Interviewer: The target is a sensory transduction regulator: MANHRRKIEEILDSEGWSYRKTERDIRLIASFGAHKWKMNLHCTDKGHVSCWAAYPWPVPENRRSSLLAGLNELNLQQQRGCFLFSPAHGKVLYRCGVQILDDYASYEAIRDLLLTGAALTEVNWNPVYRLIFGINEEAAHSRLTEEVNHGE

The starting minibinder is: NEEEEDLQKNVQEGYADYLSILDGEVEVNYVKYDPDSPSGYVLILTISYKGKEYPYRVSKEVYEEHEDMGLSLDRIVYLMLRVLVEKIQKDEQ

Designer: Every structure and effect on binding here is computed, not measured.

Interviewer: If built, would a candidate with leucine in place of the binder's Val83 beat the starting design, our reference?

Designer: Probably not; it's predicted to fall short. Val83, in helix 3, rests against the target's Leu144, Thr145 and Val148. The candidate has no reliable pose, but leucine may be too bulky there.

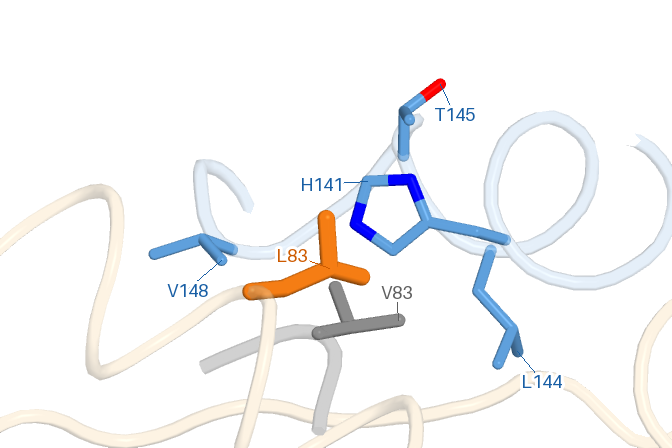
Leucine (orange) replaces Val83 (gray) near the target's Leu144, Thr145 and Val148 (blue). Only one of the repeated predictions is pictured each time, with dashes for its possible hydrogen bonds; some don't hold up in repeat predictions, and the text doesn't count them.

Interviewer: Can a candidate with tyrosine in place of Met69 and phenylalanine in place of Leu71 out-bind the reference?

Designer: No, it's expected to do worse. Met69, in helix 2, touches the target's Asn136 and Ala140, while the binder's loop residue Leu71 meets target Glu137. Two rings might crowd this corner, though their placement is uncertain.

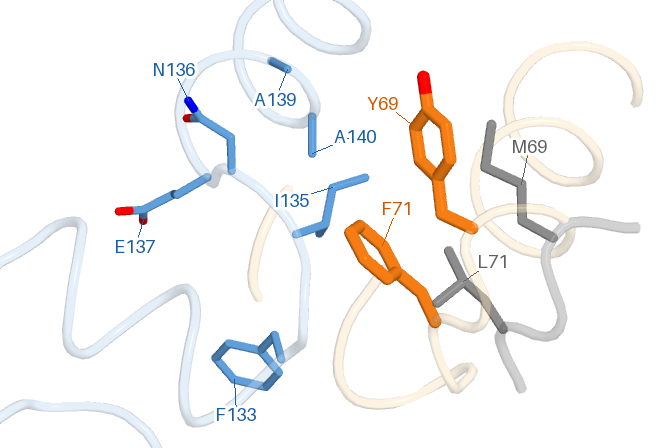
Tyrosine and phenylalanine replace Met69 and Leu71 near the target's Asn136, Glu137 and Ala140.

Interviewer: Do leucine, histidine and methionine in place of Ile21, Asp23 and Arg75 weaken or strengthen binding?

Designer: They're predicted to weaken it. Ile21 and Asp23 hold the target's Lys36 through packing and a salt bridge, and Arg75 pairs with target Glu137. No dependable pose emerges, but losing both charge pairs could be costly.

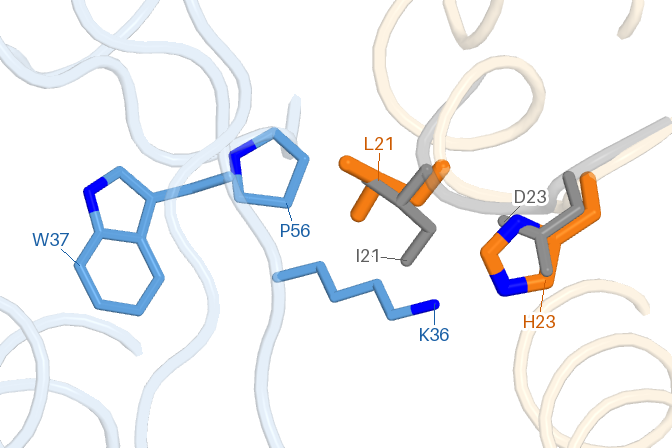
Leucine and histidine replace Ile21 and Asp23 near the target's Lys36.

Interviewer: Would tyrosine in place of Ser20 and tryptophan in place of Glu65 beat the reference?

Designer: Probably not; modelled binding drops and the pose is unresolved. Ser20 has no steady partner, but Glu65 makes a salt bridge with the target's Arg143, which tryptophan cannot form.

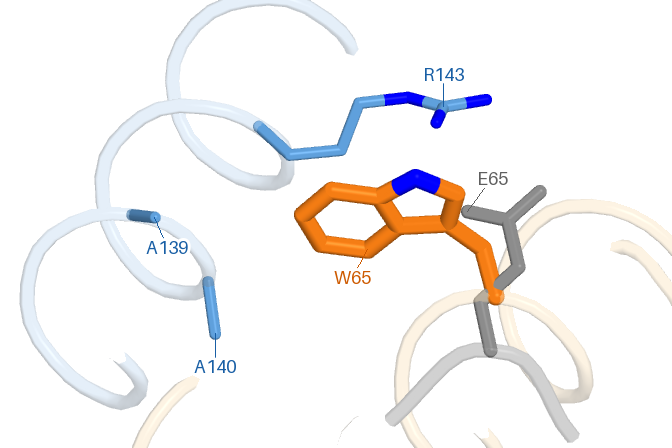
Tryptophan replaces Glu65 near the target's Arg143.

Interviewer: Can a candidate with arginine, lysine and phenylalanine in place of Gly14, Arg75 and Tyr78 out-bind the reference?

Designer: No, it's predicted to fall short. Gly14 grazes the target's Pro58, Arg75 meets its Phe133 and Glu137, and Tyr78 hydrogen-bonds to its Trp57. Phenylalanine lacks tyrosine's hydroxyl, but with three replacements and an uncertain pose, the cause stays open.

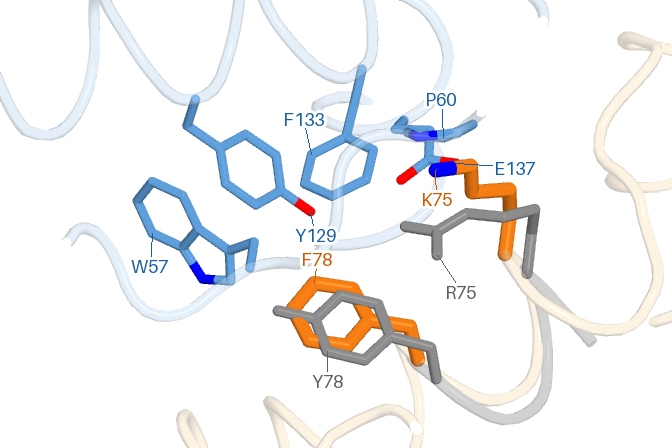
Lysine and phenylalanine replace Arg75 and Tyr78, overlaid on the earlier pose near the target's Trp57 and Glu137.

Interviewer: Does phenylalanine in place of Leu71, alone, weaken or strengthen binding?

Designer: It weakens predicted binding, even with Met69 intact. The ring may fit poorly where leucine meets the target's Glu137, though its contacts can't be established.

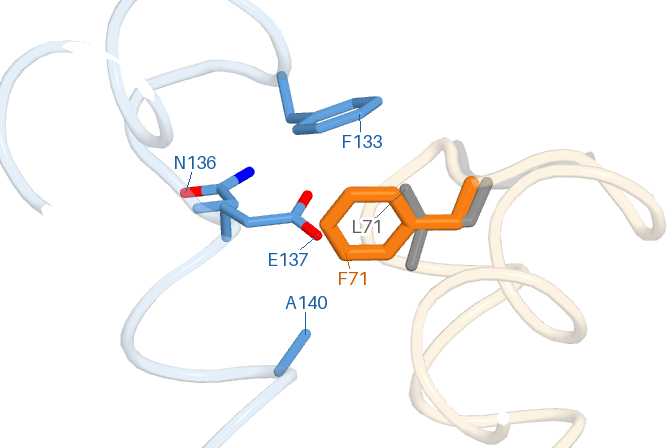
Phenylalanine replaces Leu71 near the target's Glu137.

Interviewer: Would tryptophan in place of Ser20 and threonine in place of Arg82 beat the reference?

Designer: Probably not; it's expected to bind less well, with no trustworthy pose. Arg82, in helix 3, hydrogen-bonds to the target's Tyr129 and His141. Threonine may be too short to reach them, or the tryptophan may interfere.

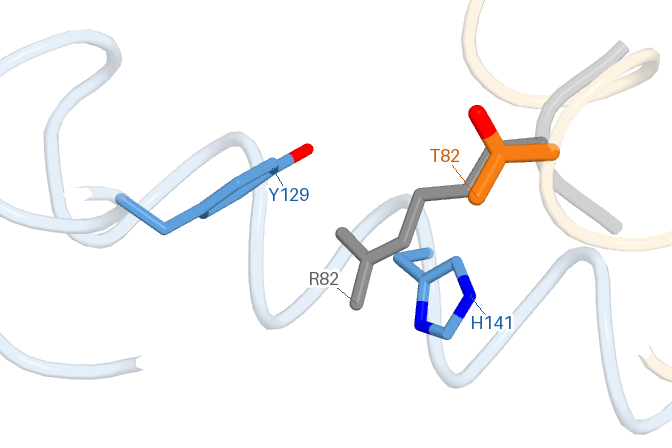
Threonine replaces Arg82, overlaid on the earlier pose near the target's Tyr129 and His141.

Interviewer: Can a candidate with glutamate in place of Val58 out-bind the reference?

Designer: No, it's predicted to do worse and can't be placed reliably. Val58, in strand 3, only brushes the target's Leu144, so contacts explain little. A charge there might disturb the binder's own packing.

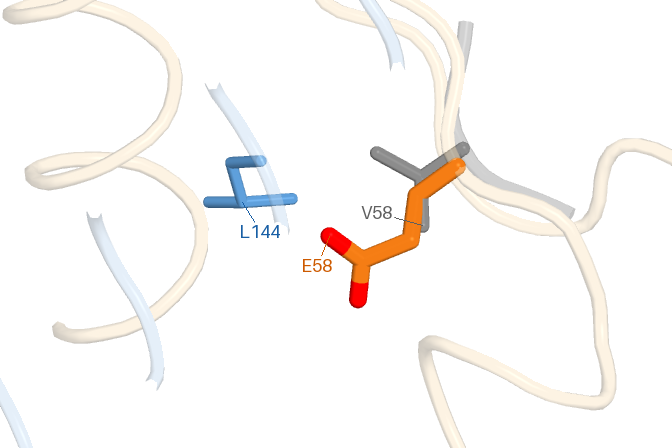
Glutamate replaces Val58, overlaid on the earlier pose near the target's Leu144.

Interviewer: Does tryptophan in place of Leu79 weaken or strengthen binding?

Designer: It weakens computed binding. Leu79, in helix 3, lies against the target's Ala140 and Leu144. The new arrangement is unclear, but a large ring could push the helices apart.

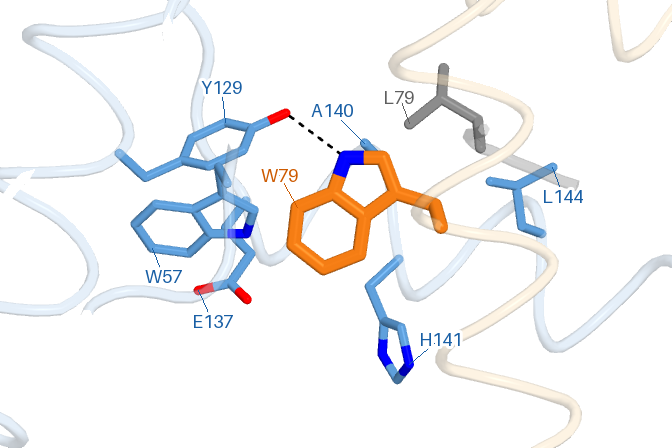
Tryptophan replaces Leu79 near the target's Ala140 and Leu144.

Interviewer: Would isoleucine, valine and arginine in place of Met69, Leu71 and Lys87 beat the reference?

Designer: Probably not; predicted binding falls and the pose is doubtful. Lys87 only skims the target's Val148, while Met69's backbone hydrogen-bonds to target Asn136. Isoleucine and valine branch close to the backbone and might distort that corner.

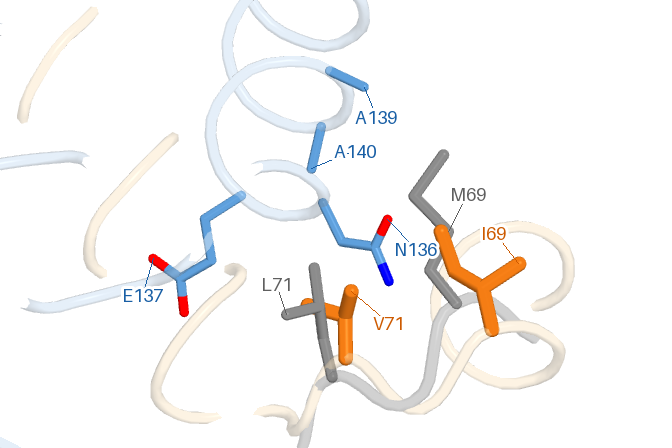
Isoleucine and valine replace Met69 and Leu71, overlaid on the earlier pose near the target's Asn136 and Glu137.

Interviewer: Can a candidate with leucine in place of His66 out-bind the reference?

Designer: Yes, it's predicted to, and it becomes the reference. His66, in helix 2, touches the target's Ala140, Arg143 and Leu144, hydrogen-bonding to Ala140's backbone. Leucine keeps only the packing against Ala140 and Leu144, and the binder's Leu71 now reaches Ala140 too. This nonpolar patch apparently prefers a nonpolar partner, even at the price of a hydrogen bond.

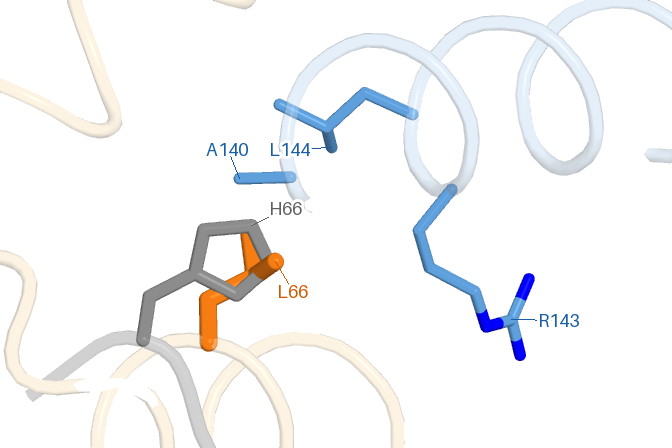
Leucine replaces His66 near the target's Ala140, Arg143 and Leu144.

Interviewer: Do leucine, isoleucine and leucine in place of Met69, Leu71 and Gln89 weaken or strengthen binding?

Designer: They strengthen predicted binding, and all three carry forward. Leu69 keeps methionine's contacts and adds packing against the target's Asn136. Ile71 extends from the target's Ala140 to its Asn136 and Glu137. Leu89 settles against the target's Ala34 and Lys36, where glutamine hardly reaches, and the binder's Leu79 gains target His141. Broader packing probably helps, but no single replacement can take the credit.

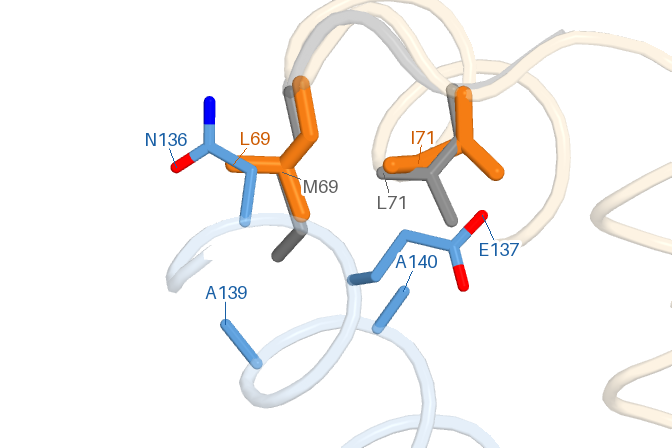
Leucine and isoleucine replace Met69 and Leu71 near the target's Asn136, Glu137 and Ala140.

Interviewer: Would aspartate in place of Glu2 and lysine in place of Gln12 beat the reference?

Designer: Probably not; they're predicted to be about even, so the reference stays. Neither helix 1 position steadily touches the target, before or after.

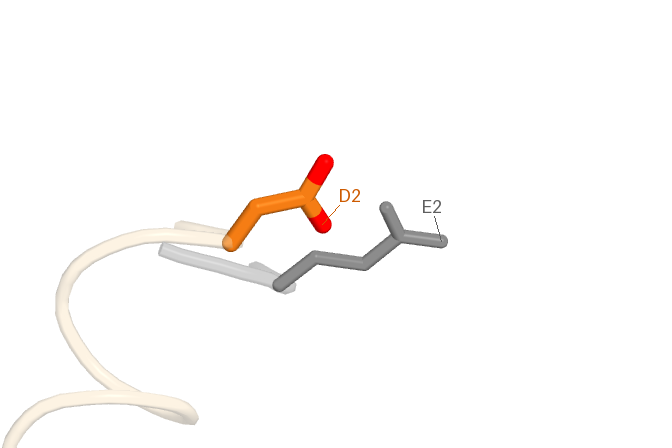
Aspartate replaces Glu2, with no target residue close enough to draw.

Interviewer: Can a candidate with lysines in place of Arg75 and Arg82, and methionine in place of Leu89, out-bind the reference?

Designer: No, it's predicted to fall far short, without a credible pose. Arg75 engages the target's Phe133 and Glu137, Arg82 its Tyr129 and His141, and Leu89 its Ala34 and Lys36. Lysine keeps the charge but lacks arginine's flat, hydrogen-bonding tip, which may matter beside those rings.

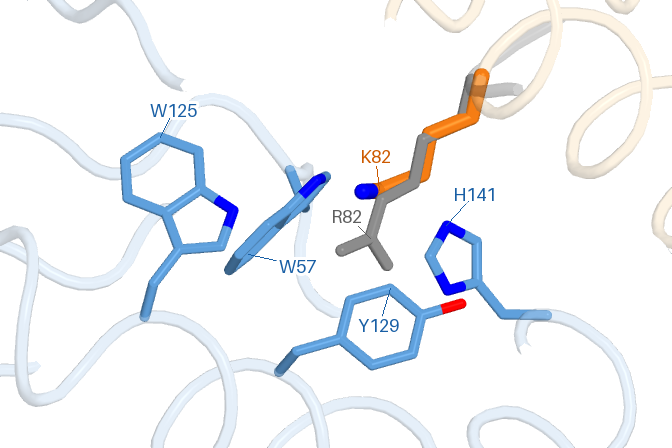
Lysine replaces Arg82 near the target's Tyr129 and His141.

Interviewer: Do glutamine in place of Arg82 and methionine in place of Leu89 weaken or strengthen binding?

Designer: They greatly strengthen predicted binding, giving a new reference. Gln82 still lies against the target's Tyr129 and His141, but hydrogen-bonds to the tyrosine instead of the histidine. Met89 keeps leucine's partners. The binder's Tyr18 and Ile21 gain target Trp57 and Trp37, respectively. Meanwhile, Ile71 loses target Ala140, Arg75 loses target Phe133, and Tyr78 loses its hydrogen bond to target Trp57. A neutral amide may suit position 82 better than a charge, though methionine could contribute.

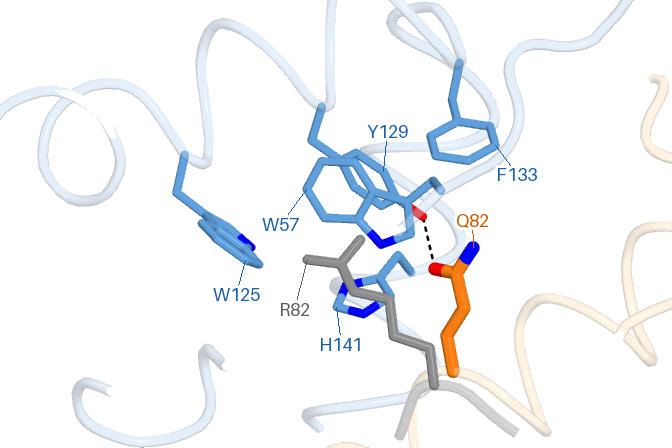
Glutamine replaces Arg82 near the target's Tyr129 and His141.

Interviewer: Would phenylalanine in place of Leu73 and arginine in place of Gln82 beat the reference?

Designer: Probably not; predicted binding is far weaker, so neither is kept. Arginine moves the hydrogen bond back to the target's His141, and the binder's Ile21 loses target Trp37. Packing gained at the target's Phe133, Glu137 and Ala140 doesn't compensate. Position 73 has no steady target contact either way, which points to glutamine's importance, although phenylalanine could affect the fold.

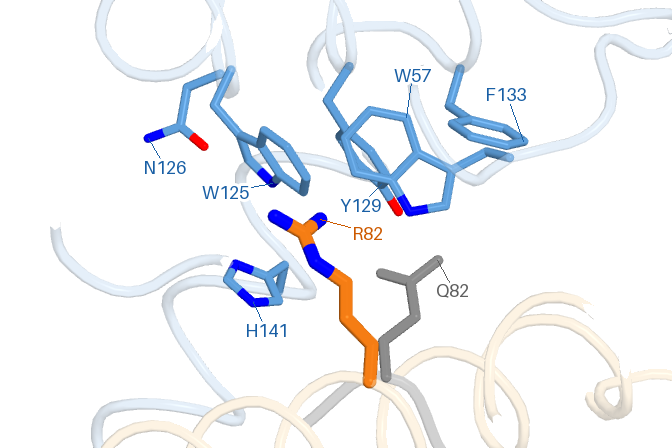
Arginine replaces Gln82 near the target's Tyr129 and His141.

Interviewer: Which design is best overall?

Designer: The one carrying Leu66, Leu69, Ile71, Gln82 and Met89. It has a confidently modelled interface and is predicted to bind far better than the start: NEEEEDLQKNVQEGYADYLSILDGEVEVNYVKYDPDSPSGYVLILTISYKGKEYPYRVSKEVYEELEDLGISLDRIVYLMLQVLVEKIMKDEQ

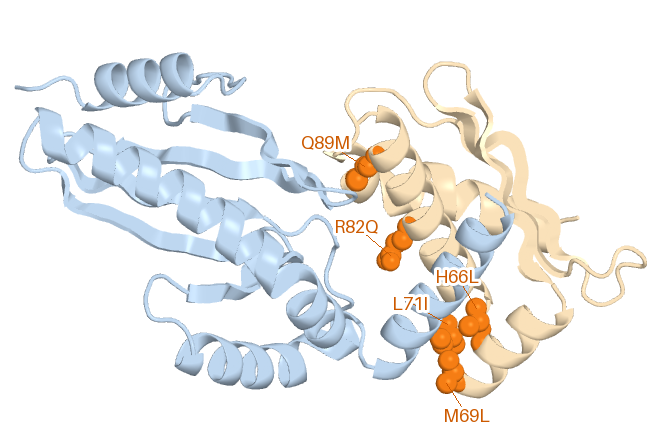
The final complex shows the target in pale blue and the binder in pale orange, with changed side chains as orange spheres.

Interviewer: What does this target want from a binder?

Designer: The predictions favor moderately sized nonpolar side chains along the target's helix from Asn136 to Val148: the binder's Leu66, Leu69, Ile71, Leu79 and Val83. They appear to favor neutral glutamine at 82, beside the target's Tyr129 and His141. The binder's Tyr18 covers target Pro56 and Trp57, while its nonpolar Ile21 and Met89 meet target Lys36. Salt bridges join the binder's Asp17, Glu65 and Arg75 to the target's Lys91, Arg143 and Glu137, respectively.

They disfavor large rings at 71 and 79, leucine at 83 and glutamate at 58. Less certainly, because those replacements come in groups, they argue against giving up salt bridges or putting arginine, lysine or threonine at 82.